# Minibinder edits against an SGNH hydrolase-type esterase

The target was an SGNH hydrolase-type esterase domain-containing protein from Bacillota.

Target sequence: MRILCIGDSNTWGFDPCNGLRQENRWTKLLGQMRPKDEIIEEGMCGRTFAFEDPTCVGRCGLDSLPMLLMSHDPIDLVIVMLGTNDLKSLFHARAKAIARGARAFIREIRNPYMYRYSVPKILIIAPILLGEKIAEQEGICGDFDKESLIQSCHLGEEIEMICKEYDTAFLDAAQFANASSLDQVHMDEENHKKLSKAINDKIEKMKD

Starting binder sequence: MMTDEEFLEAVEEEFEEIVEEGIENDLSEEEVFDALMEVLSKAREENPELYEKVKNALRRKMVEALSRYITRMDSRR

This is the structural model for those sequences.
């Protein structure tokens, strides 16, 4: 299978220890577990579902989505893990509004106009929770506030409801992985590994 | 001291009490969230090894409790 993985810094593999790219990120580990599949990595730091970020051009996932789909056609499975950056205080968004971005993604991925080959299957992954101390740290905490943390707790349920409505495969990453205590946002190597195993198991269940 | 299961059940019972109090006293979501987080903080202080072993389950139970609070408050409108 050709598997397109669209995500943010937790897909790109941002290392909370040093800000560089982790070699053992979940997409790489997934490829190691699936040697017959091609894993196409499209993680980008700061990517949202559908919000335009005026502080950095190119972060709106929905705007780049047609290019990602058309550039990588043929695709058998699209995996999307987004929503963390949509929680930033800049956007003042509630979880329900963020989850509508997942609806927009599902509808665009299912648009046959994007492909010369078959329309891919979809797996939507609700992101991990923000760390409990996200509003207390000055660095990355400056991008997130207490409301971001509260809405993080609702985001998985809201995305799941969208996936049920659109008959779309869903995985809640928060059941398997946590943010590092170092920055309260990004997974360490151990949590990338836990998540990769959960995603691999989910892909196998989707074949049944 | 406690088994994993007993620890989870004790924390979950405290979450339920907070949700019921929050509904009964018309507390804000922020006030309920703060109370839930205080339970987790105390659980971590009292039994750090057991907390680390089951923290994913504890966070999931907290998320479920907050969801129940919101659902019940919305149904009153």
């Amino acid at each position: 299978m050709r598997i397109l993985c669209i995500g943010d810094s937790n897909t790109w593999g941002f290392d909370p220890c040093n800000g560089l790219r982790q070699e053992n990120r979940w997409t790489k580990l997934l490829g190691q577990m699936r040697p017959k599949d091609e894993i196409i990595e499209e993680g980008m730091c700061g990517r949202t579902f559908a919000f335009e970020d005026p502080t950095c051009v190119g972060r709106c996932g929905l705007d780049s989505l047609p290019m990602l789909l058309m550039s990588h056609d043929p695709i058998d499975l699209v995996i999307v893990m987004l929503g963390t950056n949509d929680l930033k205080s800049l956007f003042h968004a509630r979880a329900k509004a963020i989850a509508r971005g997942a609806r927009a993604f599902i509808r665009e991925i299912r648009n046959p106009y994007m492909y010369r080959y078959s329309v891919p299957k979809i797996l939507i992954i609700a992101p991990i929770l923000l760390g409990e101390k996200i509003a207390e740290q000055e660095g990355i905490c400056g991008d997130f506030d207490k409301e971001s943390l509260i809405q993080s707790c609702h985001l998985g349920e809201e995305i799941e409801m969208i996936c049920k409505e659109y008959d779309t495969a869903f995985l809640d990453a928060a059941q398997f992985a946590n943010a590092s205590s170092l920055d309260q946002v990004h997974m360490d190597e151990e949590n990338h590994k836990k998540l990769s195993k959960a995603i691999n198991d989910k892909i196998e269940k989707m074949k049944d | 001291m406690m088994t994993d299961e007993e620890f989870l059940e004790a924390v979950e019972e405290e979450f339920e009490e907070i949700v019921e109090e929050g509904i009964e006293n018309d507390l804000s979501e922020e006030e309920v969230f703060d109370a839930l987080m205080e339970v987790l903080s105390k659980a971590r202080e009292e039994n750090p090894e057991l907390y680390e072993k089951v923290k994913n389950a504890l966070r999931r139970k907290m998320v479920e409790a907050l969801s129940r609070y919101i659902t019940r408050m919305d149904s009153r409108r």

All structures and binding outcomes here were computational predictions, and none was measured experimentally.

## The binder's second and third helices

The mutant E29Y/E30H/R59E/R60H was a much poorer predicted binder than the starting design, which served as the initial reference. In the reference, binder E30 formed a salt bridge with target K146, while binder R59 lay against target L129 and hydrogen-bonded to the backbone of L130. Binder E29 and R60 had no persistent contacts. The mutant could not be placed reliably on the target. Removing the charge at 30 and reversing it at 59 were plausible causes, but neither was tested alone.

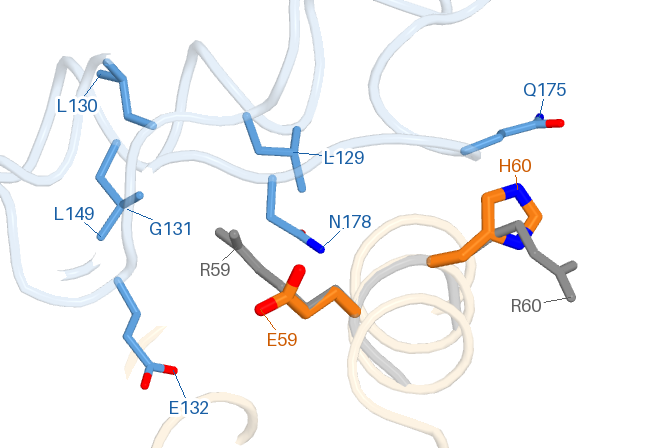
R59E and R60H, overlaid on the reference pose near target L129, L130, E132 and N178, with old side chains in gray, new ones in orange and target residues in blue. Only one of the repeated predictions is pictured each time, with dashes for its possible hydrogen bonds; a bond that most other predictions lack is treated as absent in the text.

## The target helix around K146 and I150

F33V was predicted to be strongly deleterious. Binder F33, in the second helix, had rested against target K146 and I150, and with valine there the binding mode was uncertain. The shorter side chain probably could not cover the nonpolar surface offered by the isoleucine and the lysine's hydrocarbon stem.

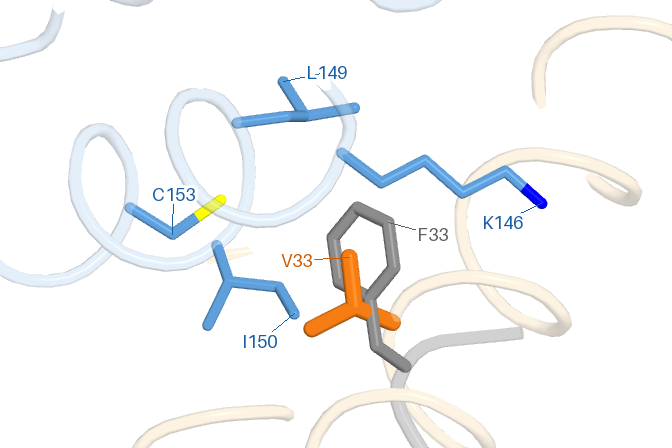
F33V with target K146, L149, I150 and C153.

F33W was also predicted to be very harmful. Tryptophan kept an aromatic ring, yet no dependable arrangement replaced the phenylalanine's contacts with target K146 and I150. The larger indole may have been too bulky for the space.

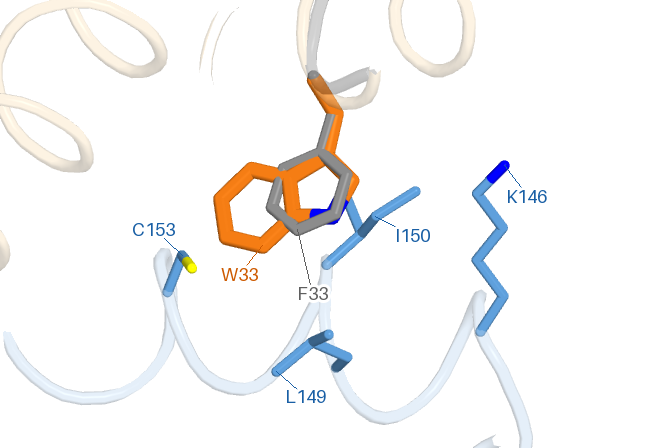
F33W overlaid on the reference pose beside target K146, L149, I150 and C153.

F33I gave a far poorer predicted binder, again with an unresolved position on the target. Together, these substitutions suggested that hydrophobicity was not enough beside target K146 and I150, and that the size and flat shape of phenylalanine mattered.

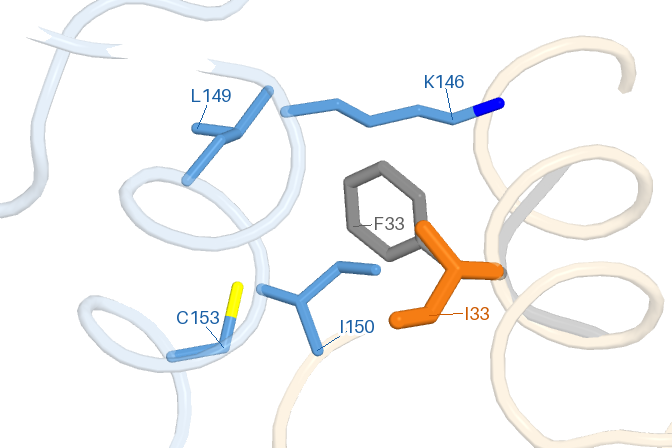
F33I overlaid on the reference pose beside target K146, L149, I150 and C153.

## The target loops and the flanks of the helix

Y51K was predicted to be deleterious. Binder Y51, in the third helix, had only grazed E132 in a target loop, and the lysine formed no lasting contact despite its complementary charge. Elsewhere, binder I70 met target H154, and binder R44 moved away from the like-charged target K133. These changes did not explain the loss, although the ring may have helped to support the binder's own helices.

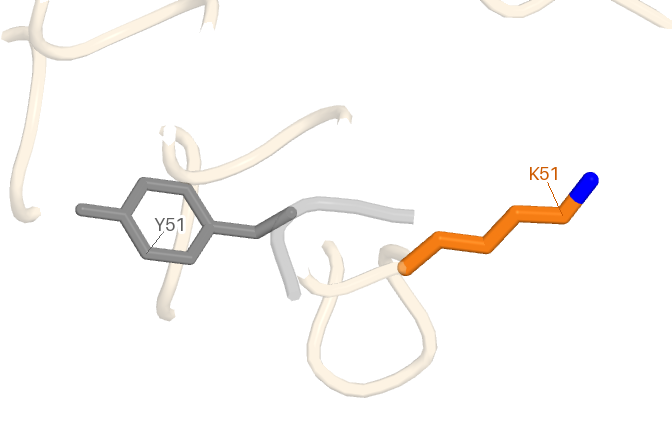
Y51K, with the old binder overlaid on the new pose and no target residue near enough to be drawn.

E30Q/Y51N/L66E/I70Y was a poorer predicted binder, and its placement was unreliable. The edits removed the charge that binder E30 had paired with target K146, and the ring with which Y51 had brushed target E132. They also put a carboxylate where binder L66 had covered the nonpolar target I150. Binder I70 had made no consistent contact. Several edits could therefore have contributed.

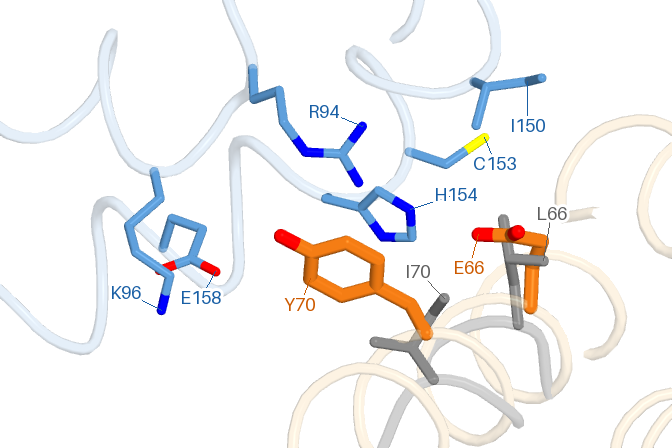
L66E and I70Y with nearby target residues, including I150, C153, H154 and E158.

The mutant E29K/D34A/M37L/I70G was predicted to be highly deleterious. Of the replaced residues, binder D34 had formed a salt bridge with target K146, M37 had lightly touched target E132, and E29 and I70 had not engaged the target steadily. No credible complex emerged. Losing the salt bridge or placing a flexible glycine in the third helix might have been responsible.

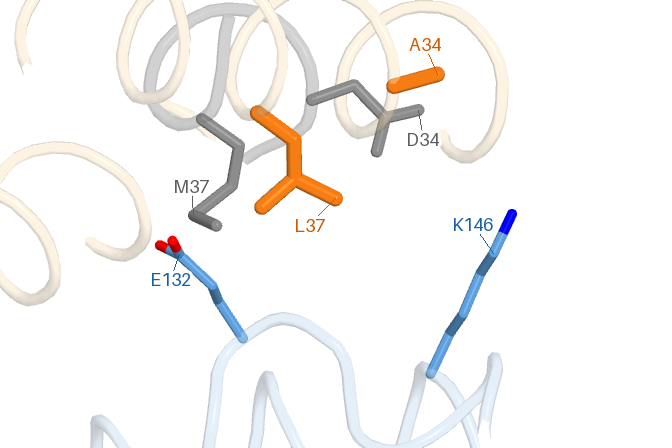
M37L and D34A with target E132 and K146.

K55Q was predicted to be beneficial, and this mutant became the reference. In the third helix, glutamine skimmed target N178 just as lysine had, so the local contact did not account for the gain. The differences lay elsewhere: binder E30 settled against target I150, binder N56 met target Q175, and binder R59 exchanged its hydrogen bond to the target L130 backbone for one to N178. A neutral amide may have allowed a better seating along this loop.

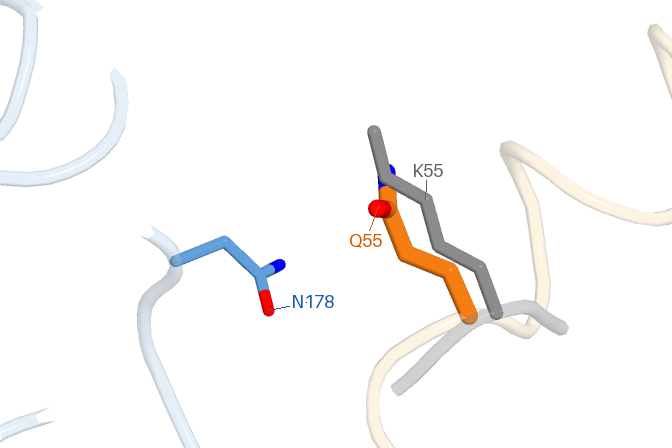
K55Q beside target N178.

E29K/F33A/R44D/Q55L was a much poorer predicted binder, with no well-defined docking. In the new reference, binder E29 contacted target I150 and hydrogen-bonded to H154, while binder F33 lay across target K146, L149 and I150. Binder R44 formed a salt bridge with target E132, and Q55 sat at the edge of target N178. Truncating F33 fitted the earlier sensitivity of that position, and D44 could have repelled target E132, but the effects were not separable.

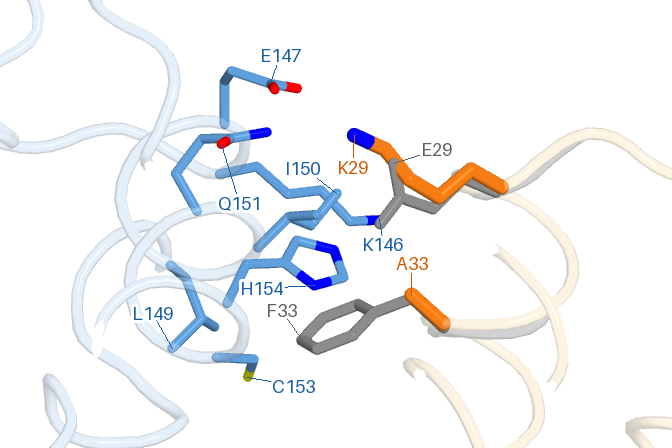
F33A and E29K overlaid on the reference pose near target K146, L149, I150 and H154.

L27M/M37L/N47H/S67E was predicted to be strongly beneficial and was carried forward as the reference. Binder S67, in the third helix, had hydrogen-bonded to target E157, whereas the longer glutamate lay against target H154 and hydrogen-bonded to it. Binder M37 had pressed against target E132, and leucine made only light contact with E132, K146 and L149. Binder loop positions 27 and 47 had no stable contacts before or after.

The binder also shifted on the target. Its Y51 now lay against target E132 and hydrogen-bonded to it, and its E52 backbone bonded to target N178. Binder E29 and E30 left target I150, and E29 lost its bond to H154. Closer engagement of the target loops may have produced the gain, which could not be assigned to any one edit.

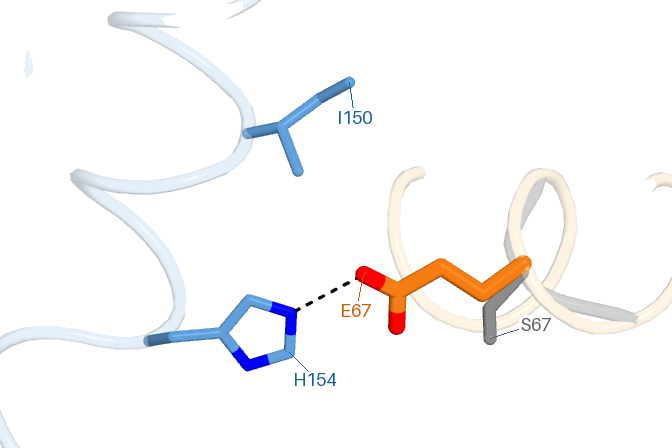
S67E with target I150 and H154, the old binder overlaid on the new pose.

L37M/Y51F/Q55K/I70G was predicted to be very harmful and left the binding mode in doubt. It restored the starting residues at 37 and 55, where binder L37 had grazed the target and Q55 had come to rest on target N178. It also removed the hydroxyl of binder Y51, the likely hydrogen-bond donor to target E132, and put glycine at the non-contacting position 70. Any of these edits could have contributed.

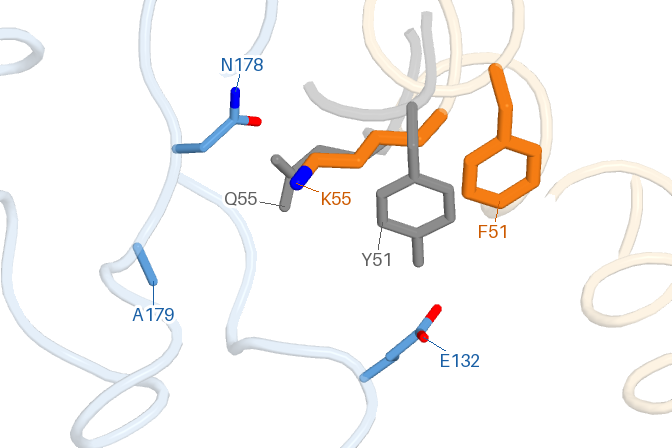
Q55K and Y51F with target E132, N178 and A179.

## The third helix along target L129 and N178

N56I produced a far poorer predicted binder. Binder N56 had nestled against target L129 and A174, hydrogen-bonding to N178 and to the backbone of A174 and A177. Isoleucine offered only nonpolar contact with target A174 and Q175. The bond from the binder E52 backbone to target N178 was also lost, as were the contacts of binder Q55 with N178 and binder R59 with target G131. New interactions, including a salt bridge from binder E52 to target K194, did not compensate. The small amide, able both to donate and to accept hydrogen bonds, appeared to anchor this region.

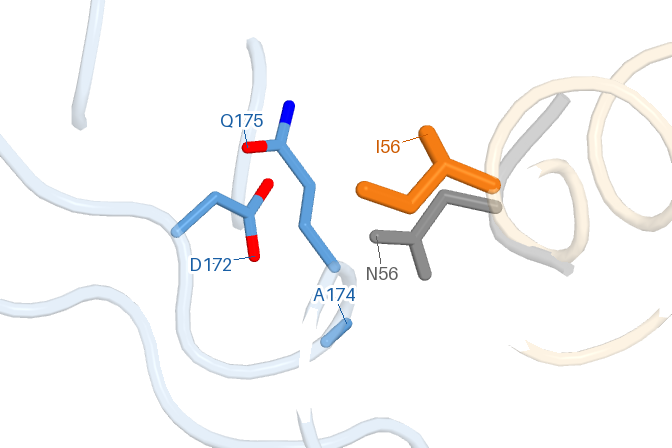
N56I with target D172, A174 and Q175, the old binder overlaid on the new pose.

Y69W was predicted to be strongly deleterious. Neither aromatic residue made sustained contact with the target, but binder E52 lost its hydrogen bonds to target N178. The larger ring may have disturbed the third helix indirectly, although the contacts gave no clear explanation for so large an effect.

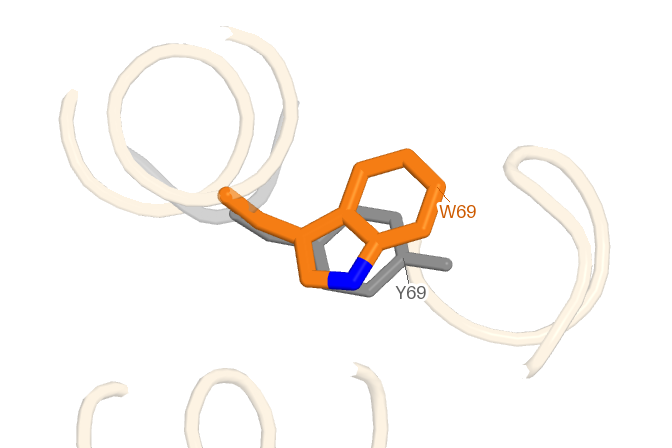
Y69W, with no target residue near enough to be drawn.

R59L was predicted to be helpful, and the mutant became the reference. Binder R59 had lain against target G131 and E132, forming a salt bridge with E132 and a hydrogen bond to the L130 backbone. Leucine gave up these polar interactions and fitted against target L129 and E132. Binder E30 drew against target K146 and binder Q55 bonded to the target A179 backbone, while binder E52 lost a hydrogen bond to target N178. A compact hydrophobic residue probably suited the surface beside L129 and avoided the cost of partly burying a charge.

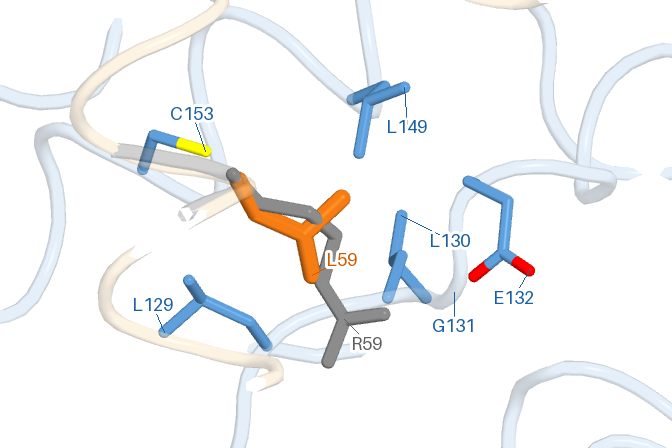
R59L with nearby target residues, including L129, L130, G131 and E132.

R60V was predicted to be neutral and was not retained. Binder R60 had lain along target L129 and C153 and formed a salt bridge with D172, whereas valine only brushed L129 and C153. Binder E30 and V63 also lost their close packing with target K146 and H154, respectively. The arginine's contacts thus seemed to provide little net benefit.

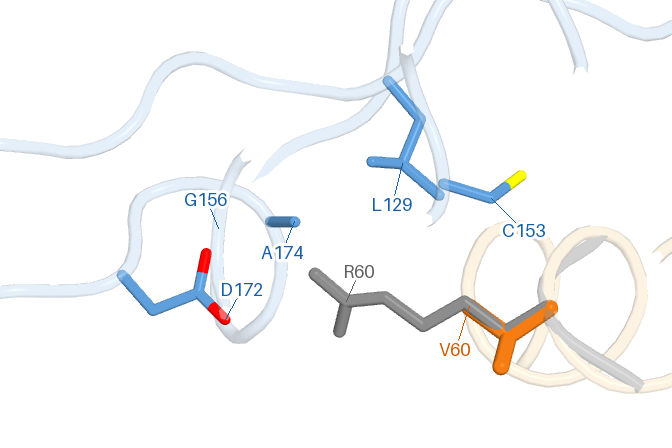
R60V with nearby target residues, including L129, C153 and D172.

## The second helix facing target E132

E30M/L37K/R44T/E67L was a much poorer predicted binder. The edits at binder positions 30 and 44 removed the salt bridges to target K146 and E132. At 67, leucine contacted target I150 in place of the hydrogen bond to H154. Binder K37 kept the leucine's contact with target E132 and added a salt bridge to E136. Elsewhere, binder E29 replaced D34 as a partner for target K146, binder F33 left target I150, and binder Y51 no longer lay against target E132. The new charge pairs apparently could not offset such widespread disruption.

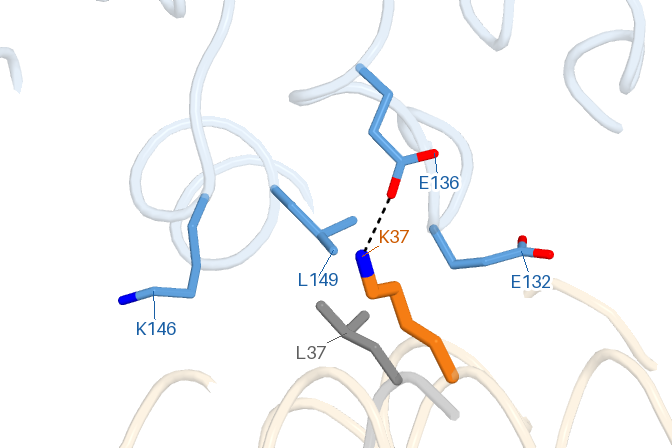
L37K with target E132, E136, K146 and L149.

L37D was predicted to be harmful. Binder L37 had rested on target E132, while aspartate formed a salt bridge with target K133 but came close to the like-charged E136. Binder S41 gained a hydrogen bond to target K133, and binder E52 approached the acidic target E190. Packing was lost between binder L40 and target E132, and between binder E30 and target K146. Repulsion and reduced nonpolar contact probably outweighed the added polar bonds.

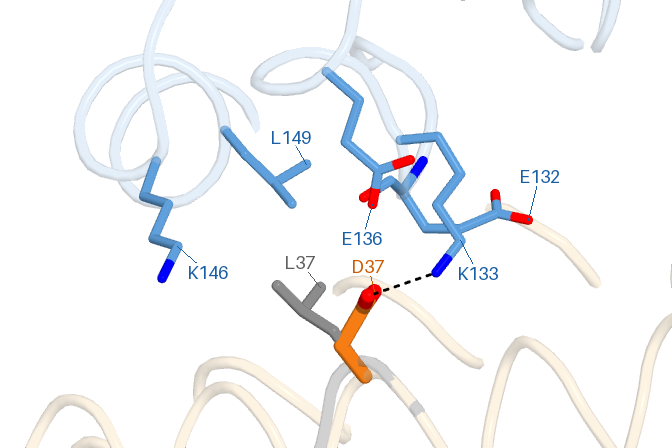
L37D with target E132, K133, E136, K146 and L149.

## The final design

The best design was the reference established by R59L, and it carried L27M/M37L/N47H/K55Q/R59L/S67E relative to the start. It was a far better predicted binder than the starting design, and its interface was modelled with confidence.

Final binder sequence: MMTDEEFLEAVEEEFEEIVEEGIENDMSEEEVFDALLEVLSKAREEHPELYEKVQNALLRKMVEALERYITRMDSRR

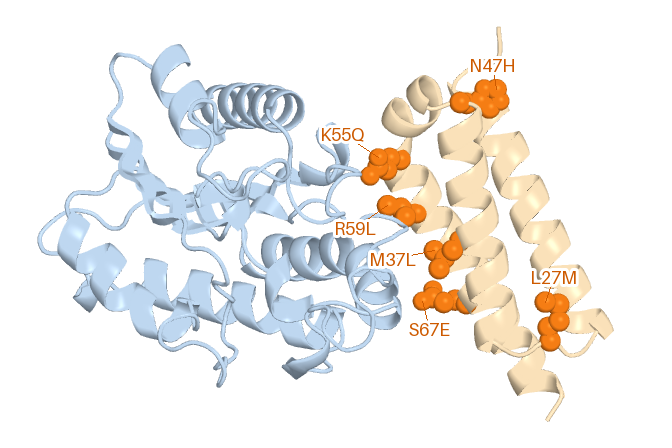
The whole final complex, with the target in pale blue, the binder in pale orange and the side chains that differ from the start as orange spheres.

## What the predictions favored

Along the target helix, the predictions favored phenylalanine at binder position 33, against target K146 and I150. Acidic binder residues at 30 and 34 paired with K146, nonpolar V63 and L66 covered target I150, and E67 hydrogen-bonded to target H154. Only position 33 in this group was tested by single edits, so the other preferences were less certain.

At the target loop containing N178, the predictions favored asparagine at binder position 56 for its hydrogen bonds, and glutamine over lysine at 55. Beside target L129, leucine was preferred to arginine at binder position 59, while position 60 tolerated either arginine or valine. Target E132 was best served by nonpolar contact from binder L37 and L40, a salt bridge from R44 and a hydrogen bond from Y51.

The edits to avoid were valine, isoleucine or tryptophan at binder position 33, aspartate at 37, lysine at 51, isoleucine at 56, and tryptophan at 69, even though that position made no steady contact. Overall, the predictions favored well-fitted nonpolar side chains and hydrogen bonds to the target's loops, and an added salt bridge did not by itself make a better design.